Researcher: A phenylalanine in a loop, in the company of two tryptophans, marks this site on a MmcQ/YjbR family DNA-binding protein from Pandoraea.

The target is: MPSTIRNSLVWVFDAFEHDESYLRKRMFGAEAAYVNGRQCLAVIDRDAPWDGLLVCTSHEHHASLMAEMPVLRPHPVLGKWLYMPQSEDTFEAVASRLTALVLAGDPRIGIEPKPRKPRKAANERVRRG

The starting minibinder is: HLSEKELDKLFDKVIDRIDREAENDEDAGERFERSAKKFKKLGVSEKMRMKFFSKFMKKFFNQ

The predicted pose of the binder on its target:
């Protein structure tokens, strides 16, 4: 019997444990997985809509991913991400399918993260103008 | 007691301050959690506290 439920969804990333490019980052109560330098999936264990699995993707891939996995839906706050609450009956099966797609290099999943703030070099154009 | 509109503006101000002052993502998360605890002690509803979290995540996670 589990005695604590603190992001009980990290098991989703067990599929990545033997991939040498896999990194996991704790982010604000979520756990995010990076494979080959791309942010691919995140799991979070709060209240809806922050309770389940988030798929890092772009709007152009929503239709095809949702056609293959109809339980996925655009996240109501992070609109580029797809989302599946952990209460879905097929959660485990769909989570396993998503990790398999990531390991296979599916181009629809994973975005190279960009710096959150402008750096000194990025602001040099403002100084010239 | 602040209205939901006033809380919404306050949430934006707090999140902007975290963005300016935090050294990294871990520090930003710690600053967010301290603020969230203060709002809970002040009686801010669960609905509004979830809105605060969602605004924070939109700012810091969706990159």
């Amino acid at each position: 019997m589990p005695s604590t439920i603190r992001n009980s969804l990290v098991w989703v990333f067990d599929a990545f444990e033997h991939d040498e490019s896999y990194l996991r980052k704790r982010m604000f109560g979520a756990e995010a997985a990076y494979v080959n330098g791309r942010q691919c999936l995140a799991v979070i264990d709060r209240d809806a809509p922050w309770d389940g699995l988030l798929v890092c993707t772009s709007h152009e891939h929503h239709a095809s991913l949702m056609a293959e996995m109809p339980v996925l839906r655009p996240h109501p706050v992070l609109g580029k991400w797809l989302y599946m609450p952990q209460s879905e009956d097929t959660f485990e099966a769909v989570a396993s399918r998503l990790t398999a797609l990531v390991l296979a290099g599916d181009p629809r999943i994973g975005i190279e993260p960009k710096p959150r703030k402008p750096r000194k070099a990025a602001n040099e154009r403002v100084r010239r103008g | 007691h602040l209205s939901e509109k006033e809380l919404d503006k306050l949430f934006d101000k707090v999140i902007d301050r975290i963005d300016r002052e935090a050294e990294n993502d871990e520090d930003a998360g710690e600053r967010f959690e301290r603020s969230a605890k203060k709002f809970k002690k002040l009686g801010v509803s669960e609905k509004m506290r979830m809105k605060f979290f969602s605004k924070f995540m939109k700012k810091f996670f969706n990159q």

Modeller: All structures and binding effects here are computed, not measured. Each trial is compared with the best design so far, the template.

Researcher: Trial 1 combines E33→H, F53→L and S54→G. Binder E33 pairs with target R46, F53 rests on target I44, R46 and W50, and S54 meets target V77 and hydrogen-bonds to W50.

Modeller: It scores below the starting design, with no reliable placement. Removing several contacts at once may be responsible.

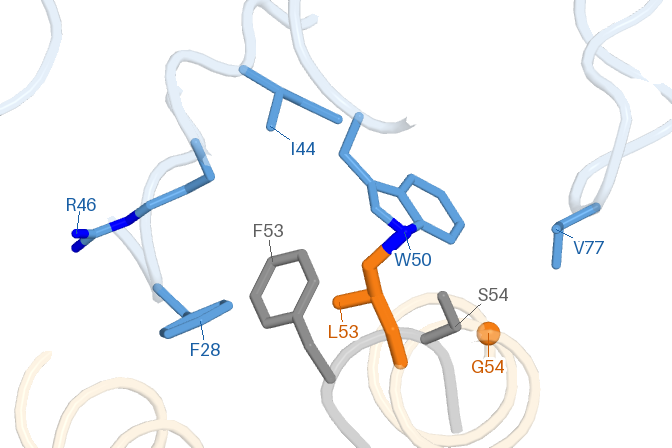
F53→L and S54→G near target I44, R46 and W50, with old side chains gray, new ones orange and target residues blue. Only one of the repeated predictions is pictured each time, with dashes for its possible hydrogen bonds; the text goes by what most predictions agree on, which may be fewer bonds.

Researcher: What about M50→N, in helix 3, where methionine lies against target W50?

Modeller: That scores far above the template and replaces it. Asparagine hydrogen-bonds to the backbone of target A48, suggesting that this loop suits a short polar partner.

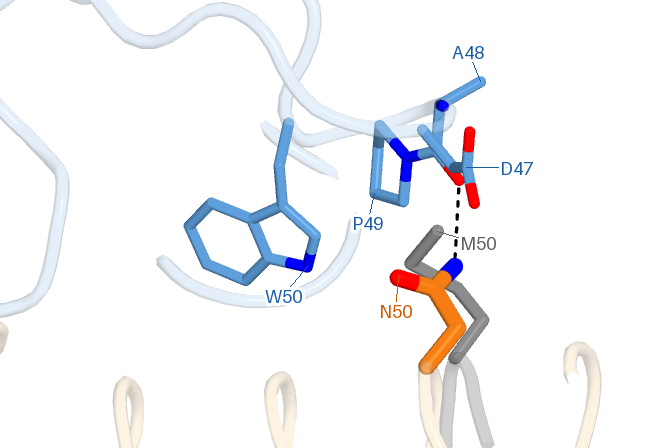
M50→N beside target A48 and W50.

Researcher: And R20→M? This helix 1 arginine makes a backbone hydrogen bond with target R119.

Modeller: It scores below the template. Methionine finds no lasting contact, and binder F60 loses target R116, so arginine may help position that target loop.

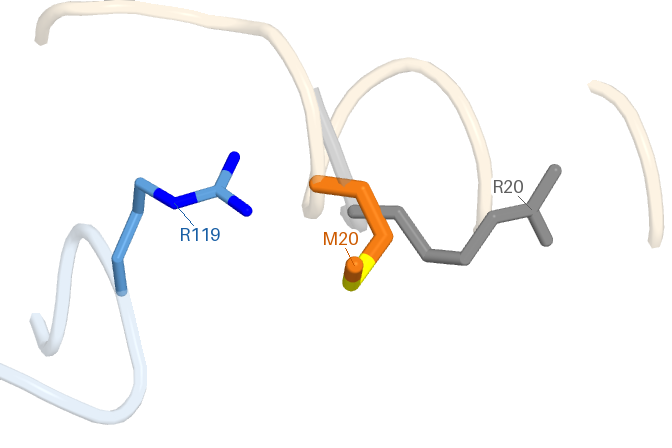
R20→M near target R119.

Researcher: Trial 4 joins D19→S, E33→I and M57→Q. D19 pairs with target R116, E33 grazes target R46, and M57 sits against target F28 and W50.

Modeller: The set scores far below the template and cannot be placed reliably. Losing a charge pair or putting an amide between aromatic rings could each hurt.

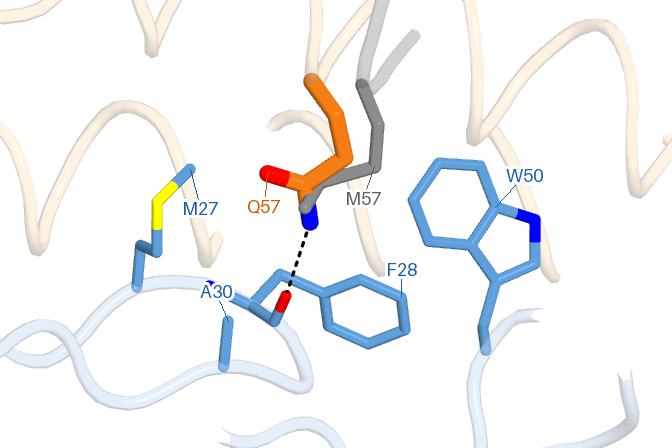
M57→Q near target F28 and W50.

Researcher: How does D25→W fare? The helix 2 aspartate touches target F28 and forms a salt bridge with target R116.

Modeller: It scores below the template. Tryptophan reaches target M27, which apparently fails to repay the lost salt bridge.

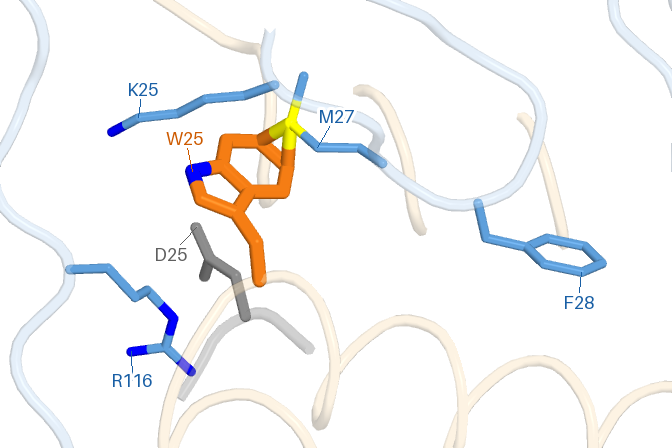
D25→W with target M27, F28 and R116.

Researcher: Take E21→H, F60→Y and F61→L. E21 brushes target R119. In helix 3, F60 contacts target F28 and R116, and F61 contacts target M27, L78 and W81.

Modeller: Together they score far below the template. Histidine has no stable partner, tyrosine moves to M27, and leucine keeps L78 and W81, adding a backbone hydrogen bond with the latter. Leaving F28 may be the cost, but no substitution is isolated.

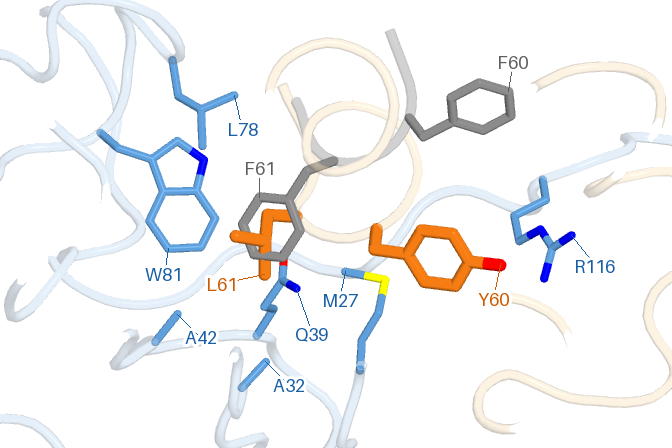
F61→L and F60→Y near target M27, L78 and W81.

Researcher: Suppose F61→L comes with F53→Y and F60→M. F60 and F61 start with those same contacts, and F53 lies on target I44, R46 and W50.

Modeller: This scores above the template, and all three carry forward. Tyrosine keeps its neighbours and hydrogen-bonds to the backbone of target F28. Methionine touches F28, and leucine fits against target M27, F28, L78 and W81. The binder shifts, and its Q63 hydrogen-bonds to the backbone of target G79 and K80. These added bonds plausibly contribute.

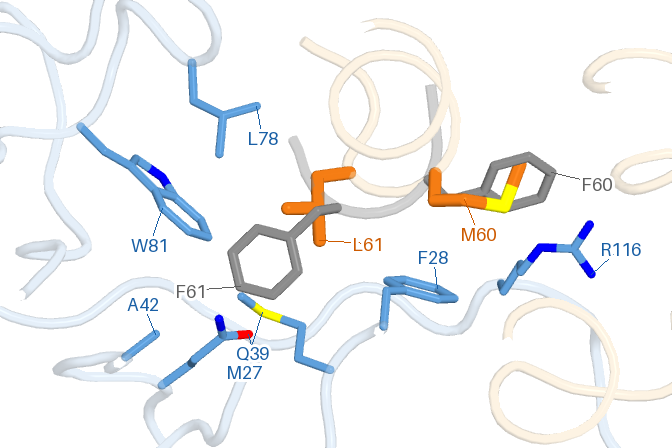
F61→L and F60→M with target M27, F28 and W81.

Researcher: Trial 8 has A22→L, D25→Y and M60→L. Loop residue A22 makes a backbone hydrogen bond with target K117, D25 pairs with target R116, and both D25 and M60 touch target F28.

Modeller: The result scores far below the template. L60 still meets F28, but the binder moves, L22 and Y25 only skim the target, and Q63 loses its hydrogen bonds. The missing polar anchors probably matter.

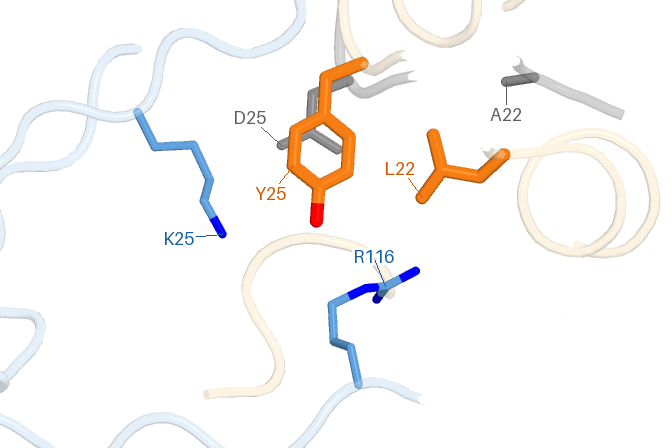
D25→Y and A22→L near target K25 and R116, with the old binder laid onto the new pose.

Researcher: What does L61→F do alone, given leucine's contacts with target M27, F28, L78 and W81?

Modeller: Restoring phenylalanine scores far below the template. It trades F28 for target A42. Binder D25 also leaves F28, gaining a salt bridge with target K25, and binder Y53 loses target I44. The larger ring seems to disturb the surrounding fit.

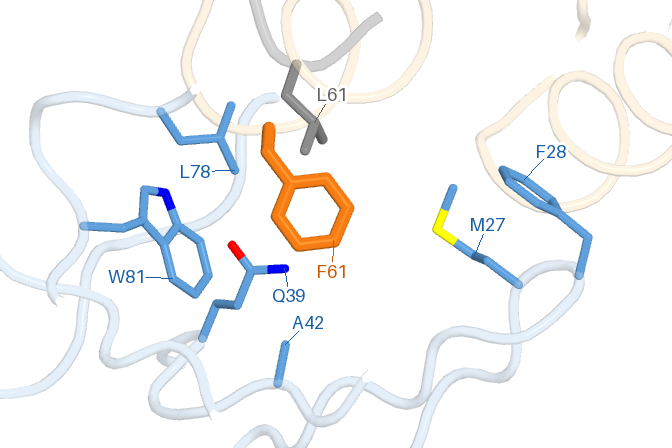
L61→F among target M27, F28, A42 and W81.

Researcher: And M57→I, where helix 3 meets target F28 and W50?

Modeller: Isoleucine scores far below methionine. It keeps both partners, and binder D19 gains a backbone hydrogen bond with target K117, so the contacts don't explain the drop.

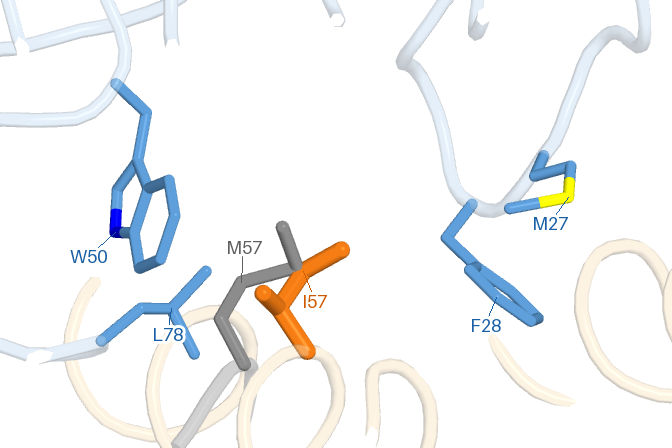
M57→I beside target F28 and W50.

Researcher: D19→E lengthens a helix 1 side chain that just brushes target K117. What follows?

Modeller: It scores below the template. Glutamate forms a salt bridge with target R116, but binder Q63 loses target L78 and its backbone bonds, which may outweigh the gain.

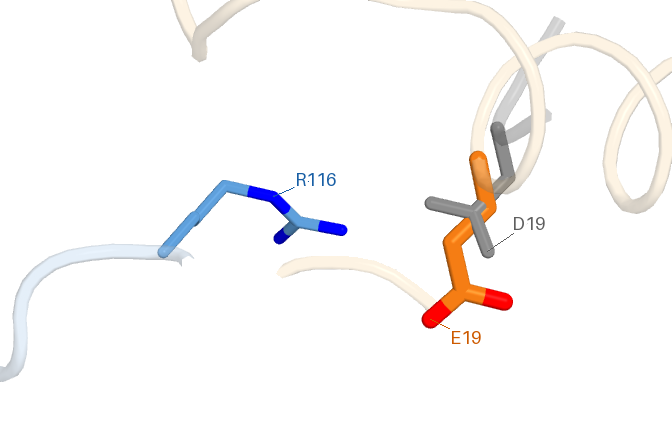
D19→E near target R116.

Researcher: What about G29→E in the binder's helix 2, where glycine hardly reaches target F28?

Modeller: It scores above the template and is kept. Glutamate pairs with target R26, leans on F28 and hydrogen-bonds to the backbone of the target's own G29. Its reach and charge probably both help.

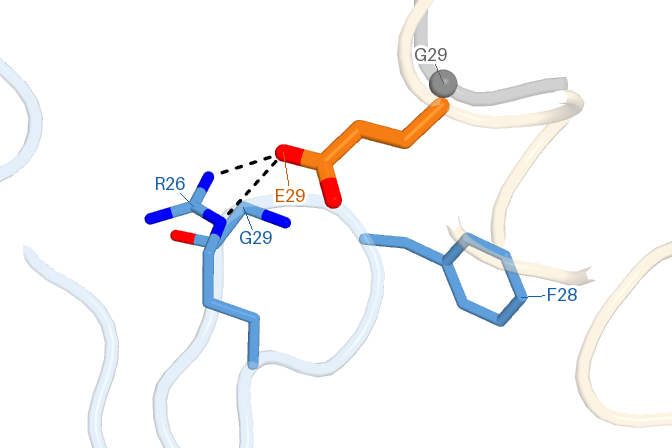
G29→E with target R26, F28 and G29.

Researcher: Trial 13 makes E23→K, E29→L and L61→A. Loop residue E23 grazes target R119, and E29 has the contacts just described. L61 meets target M27, F28, L78 and W81, with a backbone hydrogen bond to target K114.

Modeller: These score far below the template. Lysine has no steady partner, leucine keeps only F28, alanine keeps only L78, and binder Q63 loses its hydrogen bonds. Lost polar bonds and thinner packing are both plausible causes.

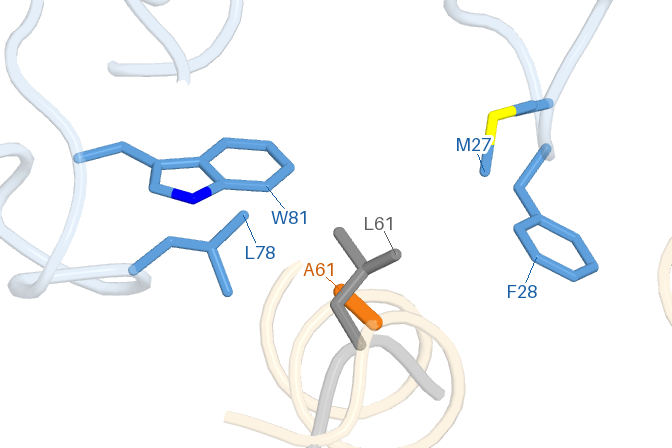
L61→A among target M27, F28, L78 and W81.

Researcher: Consider N24→W, E29→D and Y53→L. Loop residue N24 skims target R116, and E29 engages target R26, F28 and G29. Y53 bonds to target F28's backbone and covers target I44, R46 and W50.

Modeller: The combination scores far below the template. Tryptophan still only skims R116 and aspartate retains glutamate's partners, but leucine keeps just W50. That points to the lost tyrosine without proving it.

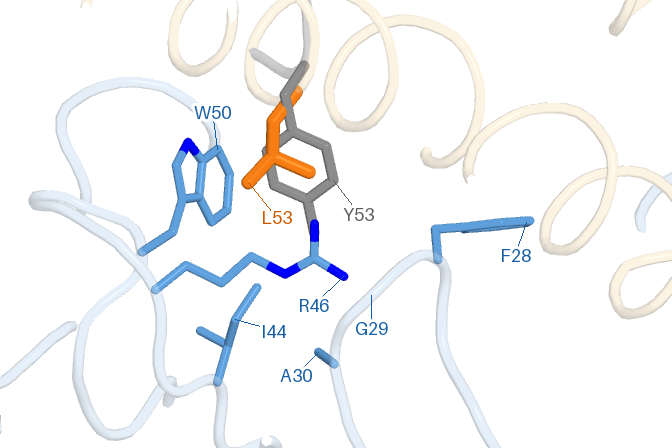
Y53→L near target F28, I44, R46 and W50.

Researcher: How about E4→D, E46→R and N62→G? E4 has no regular target contact, E46 in helix 3 sits near the like-charged target D47, and N62 brushes target K80 and K114.

Modeller: They score about level with the template, which stays. Arginine forms a salt bridge with D47, while the other two make no lasting contact. Any benefit from that pair may be small or offset.

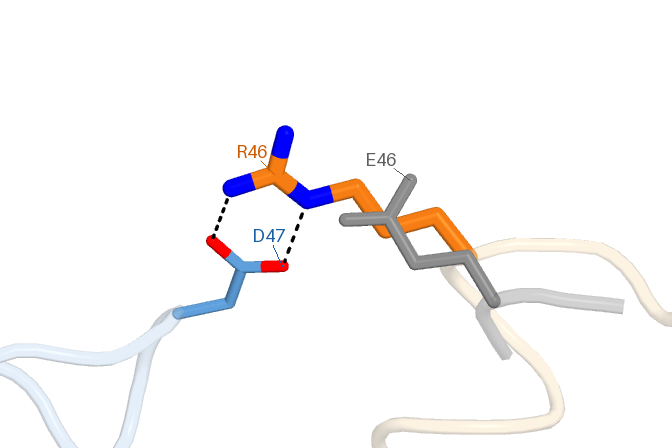
E46→R beside target D47.

Researcher: And S54→F? This helix 3 serine hydrogen-bonds to target W50 and nestles against it and target V77.

Modeller: Phenylalanine scores far below serine. It touches target I44, W50, H75 and V77 but gives up the hydrogen bond. Despite gains elsewhere, binder N50 loses target A48 and binder Y53 loses I44, suggesting that the ring crowds its neighbours.

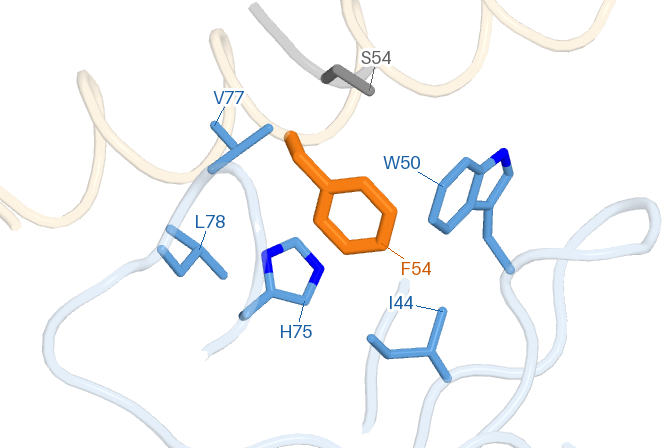
S54→F among target I44, W50, H75 and V77.

Researcher: Trial 17 brings N24→E, L61→F and N62→E. N24 grazes target R116, and N62 grazes target K80 and K114. L61 has its four hydrophobic partners and its backbone bond with K114.

Modeller: This scores far below the template. Neither glutamate gains a partner. Phenylalanine keeps all four but loses the K114 bond, and binder Q63 lets go of target G79 and K80. As with L61→F alone, bulk may be the problem.

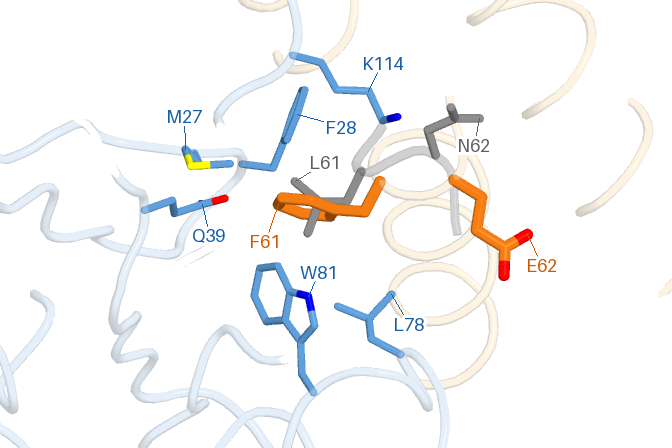
L61→F and N62→E near target F28, W81 and K114.

Researcher: Which design comes out best?

Modeller: The trial 12 design, carrying G29→E, M50→N, F53→Y, F60→M and F61→L. It scores far above the start, with a confidently predicted interface.

Its sequence is: HLSEKELDKLFDKVIDRIDREAENDEDAEERFERSAKKFKKLGVSEKMRNKFYSKFMKKMLNQ

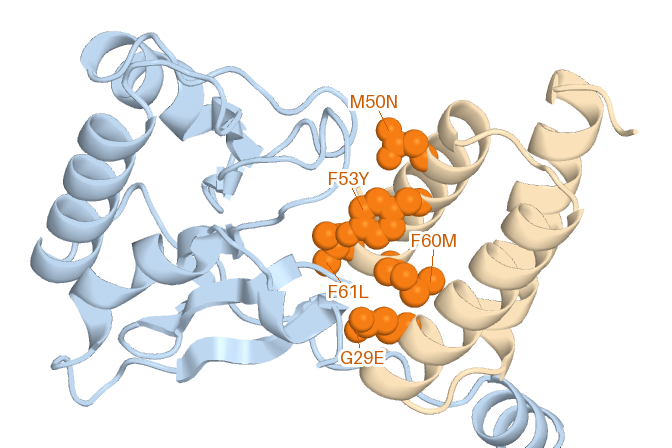
The final complex, with the target pale blue, the binder pale orange and side chains that differ from the start as orange spheres.

Researcher: What does this target want from a binder?

Modeller: The predictions favor a closely fitted hydrophobic face around target F28, built from binder F56, M57, M60 and L61. Shape appears to matter, since methionine is preferred to isoleucine at 57, and leucine to phenylalanine at 61.

Around that face, they favor hydrogen bonds to the target's loop backbones, from asparagine at 50, tyrosine at 53 and glutamine at 63, with a small serine at 54 bonding to target W50. Acids at binder 25 and 29 suit target R116 and R26, and arginine is preferred to methionine at 20.

They argue against large rings at 25, 54 and 61, and against gaining one contact at the expense of existing backbone bonds.